# Mutational analysis of a minibinder against a cupin domain-containing protein

The target was a cupin domain-containing protein.

Target sequence: MGIVEGLRFEPLAEGDPDDYRPNSSLAVVVDPTGSGTPVRTLTLLFERMGPGDRIPLHAHEVDEVIVIDEGVGEVTLGQERKRVGSGAVVFIPANTPHGTHNLGDSALRLHAIFPTETITIRYIERNPAPGTEADPPQPPFSIDARELVEGDPSRAIRPL

Starting binder sequence: SAELRELRRGLPRIYVAEVGNKRLSVFEISPDTVLVEVVITKRRGDRTHYVIMPREKFEEVRGPLEALLHVSDAFIALALTALNRKLEEQ

Predicted starting complex, target first:
């Protein structure tokens, strides 16, 4: 149980053959181990997406909620597309393809809530960085958020 | 950094693994300390990450570090940045 202040955003890679988001950054948040019993069933991902950046269609093995905090984007959810602004809430069932595109001229800020500390990611659509279009698609992988934030980060992200 | 890239030039490479456009190289700074280099080769130039760690730590996490070569490039920087921060706190 705790209060987290001062999120640490880290830039995403610029040259990914599947998930090219050159002006985006991500902060991974879990309830830190402290004086009380930590919440161990939830992870939050905060994301800042530069203008034109896009999260390609992907899926997780668990439910997800996305809240749009600031800006204008387009959410693809299954077969539906919808423009959304600040205050929009997106409920994404497990194994449902979804993606987000920053349609605005300023940053799109959002956060995701996962009912787990282990987040799996499988890309369904590729969004390759220029020059990587011929590279093979990368396999699904998992992020162990507690390992990443307060454990051993070298063990936190693994292929499935 | 430019400083670590120059330092590496004079160090013996004691380990290397490659998968696709990614290479993990490990250089010996001293008997107890290594420089881990992860290079991601891209059309617009390489992206290089450096981590300095105890040799014993590298031997412990060699498998996990190699596994990163199979992970989406988007998240490799996230893991390595967190690792550097953790190591600096120790």
């Amino acid at each position: 149980m705790g209060i987290v202040e001062g999120l640490r955003f880290e830039p995403l890679a610029e040259g990914d053959p599947d998930d090219y988001r050159p002006n985006s950054s991500l902060a991974v948040v879990v309830d830190p181990t402290g004086s009380g019993t930590p919440v161990r069933t939830l992870t939050l991902l905060f994301e800042r997406m530069g203008p034109g950046d896009r999260i390609p269609l992907h899926a997780h093995e668990v439910d997800e909620v996305i809240v749009i905090d600031e800006g204008v984007g387009e959410v693809t959810l299954g077969q539906e597309r919808k423009r959304v602004g600040s205050g929009a809430v997106v409920f994404i069932p497990a194994n449902t393809p979804h993606g987000t595109h920053n349609l605005g001229d300023s940053a799109l800020r959002l956060h995701a809530i996962f009912p787990t500390e282990t987040i799996t990611i499988r890309y369904i659509e590729r969004n390759p960085a220029p020059g990587t279009e011929a590279d093979p698609p990368q396999p699904p992988f998992s992020i162990d958020a507690r390992e990443l934030v307060e454990g051993d980060p070298s063990r936190a992200i693994r292929p499935l | 950094s430019a400083e670590l890239r120059e330092l590496r030039r004079g160090l013996p490479r004691i380990y290397v693994a490659e998968v696709g456009n990614k290479r993990l190289s490990v250089f010996e700074i001293s008997p107890d300390t290594v420089l881990v280099e992860v290079v991601i080769t891209k059309r617009r130039g390489d992206r290089t990450h450096y981590v300095i760690m105890p040799r014993e730590k590298f031997e412990e996490v060699r498998g996990p570090l190699e596994a990163l070569l199979h992970v989406s490039d988007a998240f490799i920087a996230l893991a390595l940045t967190a690792l550097n921060r953790k190591l600096e706190e120790q």

All structures and mutation effects described here were predicted computationally, not measured.

## Round 1

The starting design received K57Q, E60K, L83I and R85K. Binder K57, E60 and R85 had formed salt bridges with target D152, R155 and E10, respectively, while L83 lay against target P153 and S154.

The modelled interaction became much weaker, and the starting design remained the current lead. I83 and K85 preserved their predecessors' contacts, although K85 sat near the like-charged target R8. Q57 lost its salt bridge, and K60 held only a backbone hydrogen bond to R155. Poorer charge pairing may have contributed, but no mutation was tested alone.

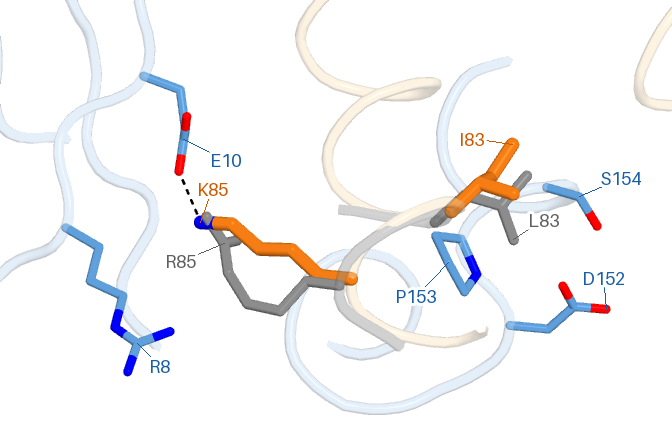
L83I and R85K near target R8, E10 and D152–S154, with old side chains gray, new ones orange and target residues blue. Dashes in these pictures mark polar contacts in a single prediction; some don't hold up in repeat predictions, and the text doesn't count them.

## Round 2

R44H altered a binder loop residue that had grazed target Y20. E60D shortened the helix 2 acid that paired with target R155 and sat near D152.

The calculation favored the pair, which became the current lead. H44 made no lasting contact, whereas D60 kept the salt bridge and added a backbone hydrogen bond to R155. A closer fit there might explain the gain, though the two effects were not separated.

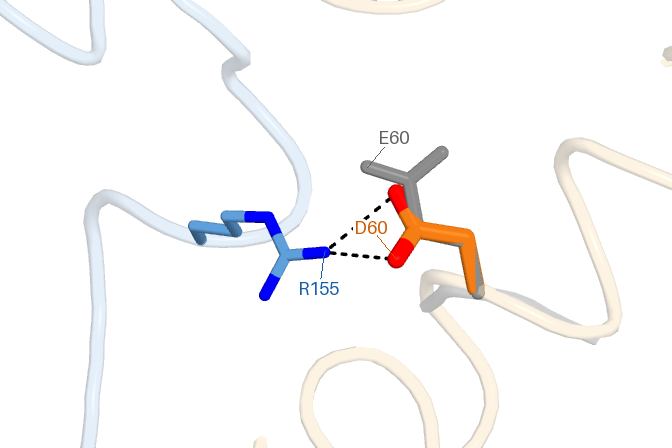
E60D beside target R155.

## Round 3

K57H and P64L changed two helix 2 residues of the binder: the salt-bridge partner of target D152 and a proline resting against target R155.

By the model, this variant was far less likely to bind, and it was dropped. No reliable complex emerged, so its contacts were unknown. Histidine is shorter than lysine and mostly neutral, making a lost charge pair one possible cause.

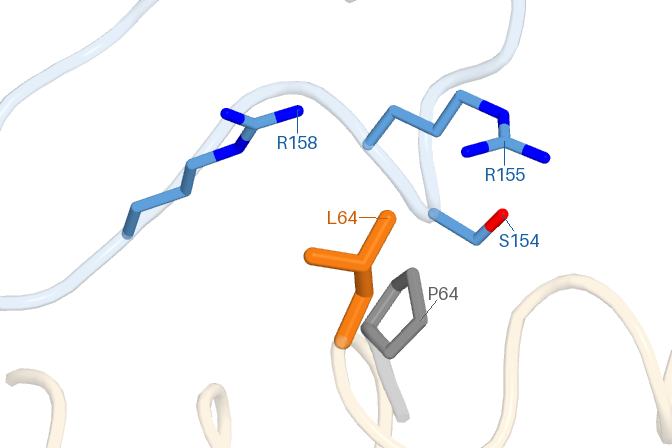
P64L near target S154, R155 and R158.

## Round 4

Binder K22, on strand 2, had hydrogen-bonded to target Q138, and V61, on helix 2, had touched target S154. The mutations were K22E and V61F.

They were strongly disfavored by the calculation and discarded. The model could not place the binder with confidence. Phenylalanine may have been too bulky beside S154, although the charge reversal could also have mattered.

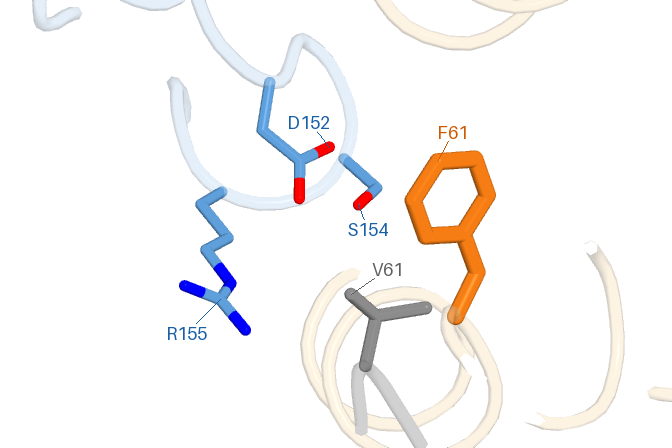
V61F near target D152, S154 and R155.

## Round 5

K57R, P64S, A67V and H70N all fell in helix 2. Binder K57 had paired with target D152, P64 had touched R155, and A67 and H70 had met P159.

The modelled interaction weakened sharply, leaving the current lead in place. Each new residue kept its partner, and V67 also reached target R158, so the local contacts did not explain the result. Elsewhere, binder K22, R47 and V61 lost contact with target Q138, E14 and S154, possibly reflecting a shifted binder.

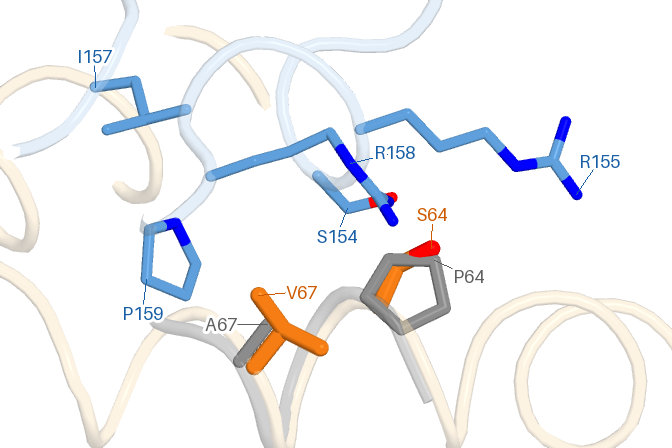
P64S and A67V near target S154, R155 and I157–P159.

## Round 6

D73P and F75A changed the start of helix 3. Binder D73 had made a backbone hydrogen bond to target D16 while placing a like charge beside it. F75 had contacted target I121, F141, I143 and I157.

This variant was more likely to bind, by the model, and became the current lead. P73 lay against target D16 and P17, and A75 still touched F141 and I157. Binder L78 gained contact with I157, and binder S72 replaced K22 as the partner of target Q138. The smaller side chain at 75 may have let the helix settle against the hydrophobic patch, and proline suits a helix's first turn. Neither mutation could be credited alone.

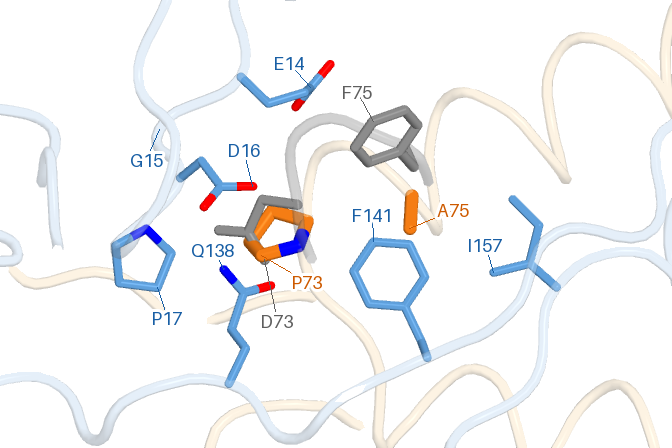
F75A and D73P near target E14–P17, Q138, F141 and I157.

## Round 7

This round combined S30T, S72P, A74E and A82V. Binder S30 had no persistent target contact, and loop residue S72 had hydrogen-bonded to target D16 and Q138. In helix 3, A74 had touched target E14, and A82 had touched P153.

The modelled interaction grew stronger, and the current lead took on all four mutations. T30 stayed off the interface, while P72 rested against target Q138, P139 and F141. E74 touched target L12 and hydrogen-bonded to Y123, despite the nearby acid D19. V82 reached target E10 and L148 as well as P153. Binder K42 gained a salt bridge to target D16, and P73 moved off D16 and P17. Fuller nonpolar contact at 72 and 82 was a plausible, unisolated source of the gain.

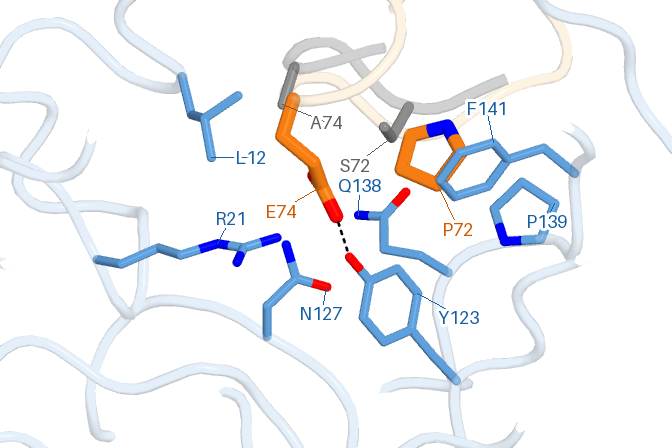
S72P and A74E near target L12, Y123, Q138, P139 and F141.

## Round 8

R43H, V61M, A75E and R85K came next. Binder R43 had contacted target D18 and T132 and formed a salt bridge with D135. V61 had touched target S154, A75 had met F141 and I157, and R85 had paired with E10.

The calculation strongly disfavored the set, which yielded no dependable binding pose and was abandoned. Placing glutamate against the hydrophobic F141 and I157 was a likely cost, though the other mutations may have added to it.

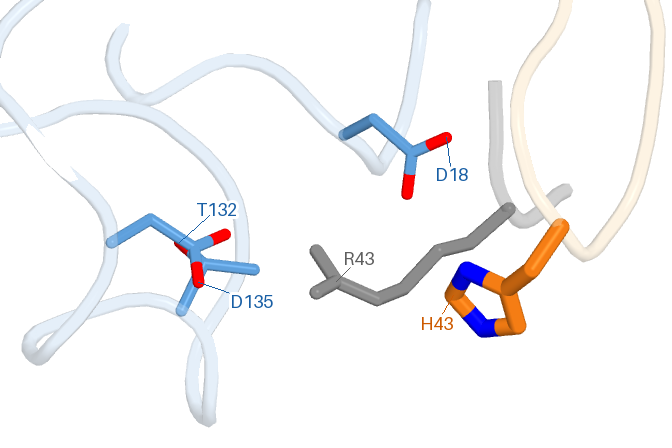
R43H, superimposed on the earlier design's pose, near target D18, T132 and D135.

## Round 9

D60Y replaced the binder's salt-bridge partner for target R155. P73D restored an acid at a position that now only brushed target Q138.

The modelled interaction was essentially unchanged, so the current lead was retained. Y60 made only marginal contact with R155, and D73 formed a backbone hydrogen bond to Q138. Unless the effects cancelled, neither the salt bridge at 60 nor the proline at 73 was essential in this background.

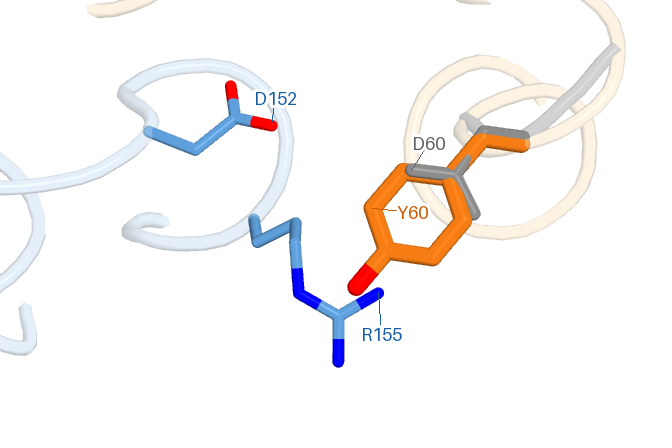
D60Y near target D152 and R155.

## Round 10

The mutations were R43N, P73S, K86L and E89W. Binder R43 had paired with target D135, and P73 had skimmed Q138. Late in helix 3, K86 had touched target P153 and hydrogen-bonded to the V149 backbone, while E89 formed a salt bridge with R8.

Binding became much less likely, by the model, and the variant was rejected. No credible arrangement of the complex was found. Leucine and tryptophan could not reproduce the polar pairings at the helix end, which may have mattered.

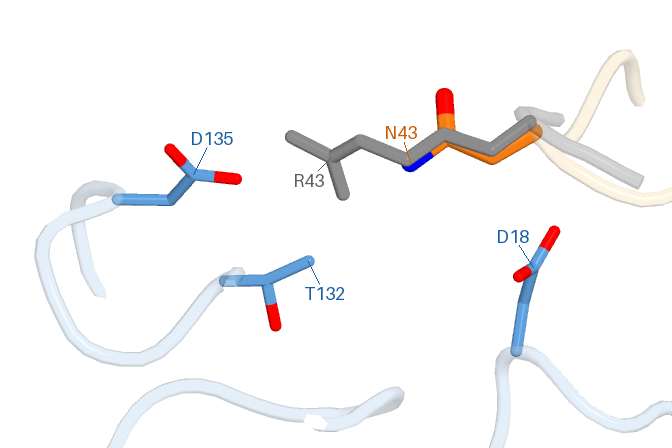
R43N, overlaid on the earlier design's pose, near target D18, T132 and D135.

## Round 11

L65I and L78F exchanged one hydrophobic residue for another at each site. Binder L65, in helix 2, had minimal contact with target S154, whereas L78, in helix 3, sat among target E10, L148 and I157.

A much weaker modelled interaction ruled out the pair, and the binder's placement was uncertain. An aromatic ring may have overfilled the space at 78, or β-branched isoleucine may have disturbed helix 2.

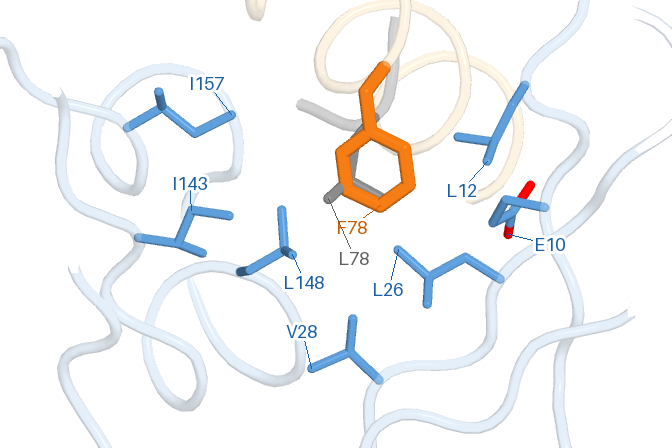
L78F among target E10, L12, L26, V28, I143, L148 and I157.

## Round 12

This variant carried K42S, R47Q, A75V and V82L. Binder K42, in a loop, and R47, on strand 4, had formed salt bridges with target D16 and E14. A75 had touched target F141 and I157, and V82 had met E10, L148 and P153.

It was heavily disfavored by the calculation and set aside. V75 and L82 kept the same partners, but S42 and Q47 lost both salt bridges and reached only target P17. Binder R43 and H44 also lost their hydrogen bonds to target D18. A loosened hold on this acidic target loop offered one explanation, and crowding by the larger hydrophobic residues another.

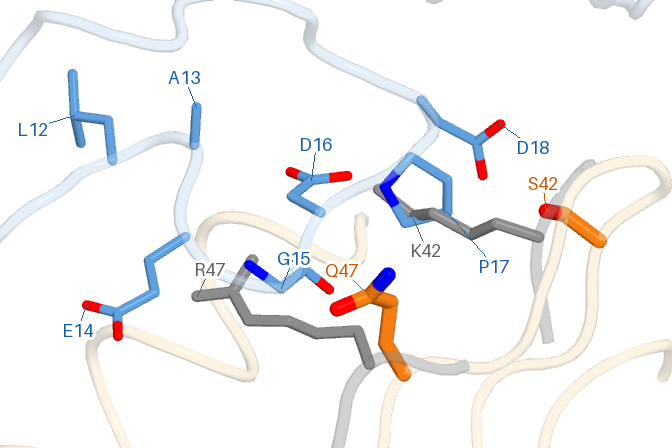
R47Q and K42S along target L12–D18.

## Round 13

D60V, L68V, K86E and E89K spanned helices 2 and 3. Binder D60 had paired with target R155, L68 had touched I157, K86 had engaged V149 and P153, and E89 had paired with R8.

The model made binding far less likely and gave no trustworthy pose, so the current lead stood. The charge reversals could have placed binder E86 near target E150 and binder K89 near target R8, both repulsive pairings. Shortening L68 may also have cost hydrophobic contact.

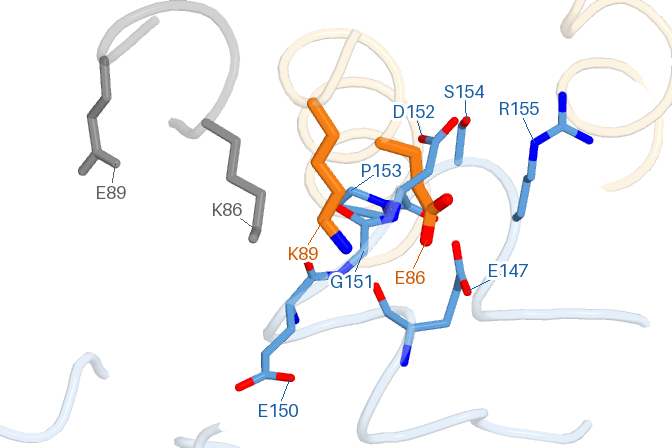
K86E and E89K, superimposed on the earlier design's pose, near target E147 and E150–R155.

## Round 14

R43Y, R47Q, D60E and E74S changed the binder residues that had formed salt bridges with target D135, E14 and R155 and a hydrogen bond with Y123, respectively.

The calculation showed no clear preference, and the mutations were not adopted. Y43 touched target P130, Q47 had no stable partner, E60 preserved the R155 interactions, and S74 kept only the L12 contact. The polar contacts of R43, R47 and E74 therefore appeared dispensable, suggesting that R47Q alone had not caused the decline in round 12.

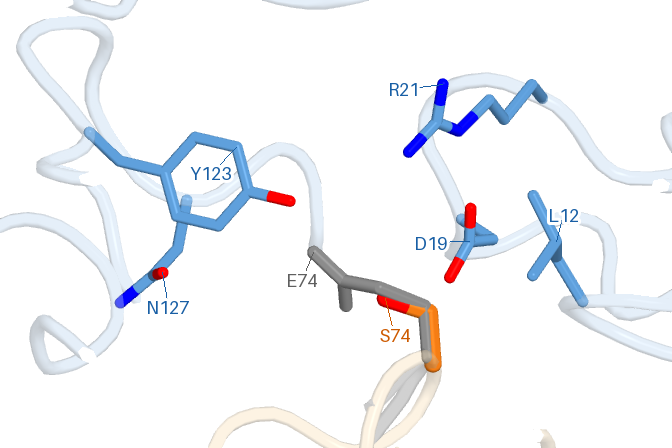
E74S near target L12, D19, R21, Y123 and N127.

## Round 15

A67M and A79L enlarged two binder alanines, one in helix 2 against target P159 and one in helix 3 against target I157.

The modelled interaction was far weaker, and neither mutation was kept. The model did not settle on a complex. One or both sites probably lay too close to the target to accommodate a long side chain.

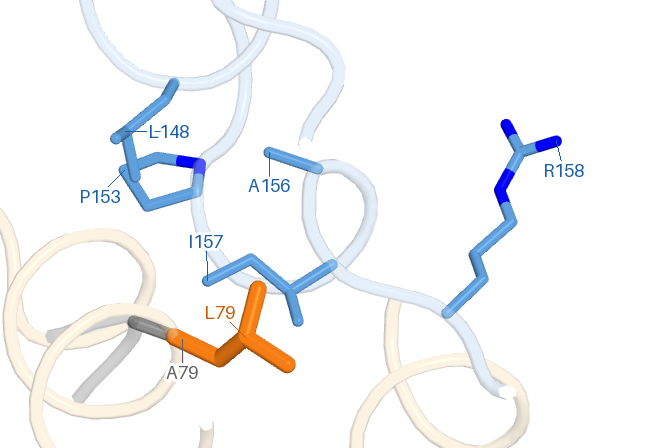
A79L, overlaid on the earlier design's pose, near target L148, P153 and A156–R158.

## Round 16

A77L and T81Y enlarged two helix 3 residues of the binder that had touched target L12 and E10, respectively.

By the model, binding was about as likely as before, and the current lead was unchanged. L77 contacted target L12, A13 and E14, while Y81 lay along E10, P11 and E14 and hydrogen-bonded to E14. This side of the helix apparently had room for bulk, but the added contacts brought no predicted benefit.

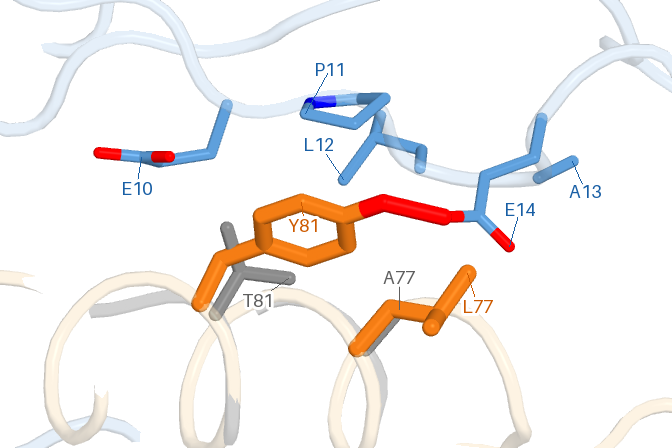
T81Y and A77L along target E10–E14.

## Final design and target preferences

The best design came from round 7 and was strongly favored over the start by the calculation, with a confidently predicted interface. It carried S30T, R44H, E60D, S72P, D73P, A74E, F75A and A82V.

Final binder sequence: SAELRELRRGLPRIYVAEVGNKRLSVFEITPDTVLVEVVITKRHGDRTHYVIMPREKFEDVRGPLEALLHVPPEAIALALTVLNRKLEEQ

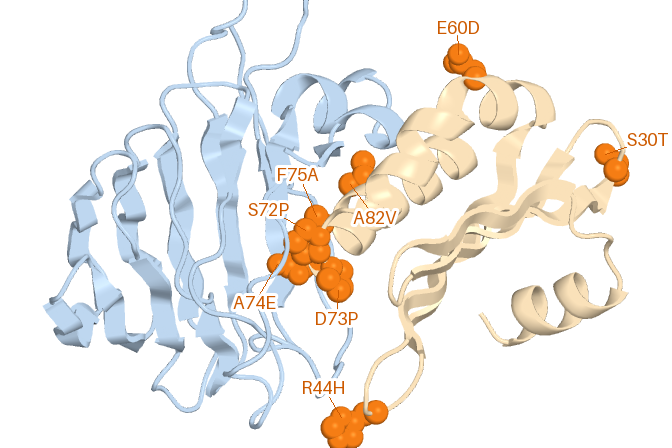
The final complex, with the target pale blue, the binder pale orange and side chains that differ from the start as orange spheres.

The predictions favored a closely fitted nonpolar surface against target F141, L148, P153, I157 and P159. On the binder, this meant alanine at 67, 75 and 79, leucine at 68 and 78, valine at 71 and 82, and proline at 72. Around that core, the favored design paired binder K57 with target D152, R85 with E10, E89 with R8 and K86 with the V149 backbone, while binder K42 and H44 held the acidic target loop at D16–D18.

Some variants at binder positions 43, 47, 60, 73, 74, 77 and 81 were tolerated without predicted gain. The calculation argued against added bulk at 61, 64, 67, 75, 78 and 79, charge at 75, and replacement of the charged residues at 57, 85, 86 and 89. Because every round combined mutations, these position-level preferences remained inferences.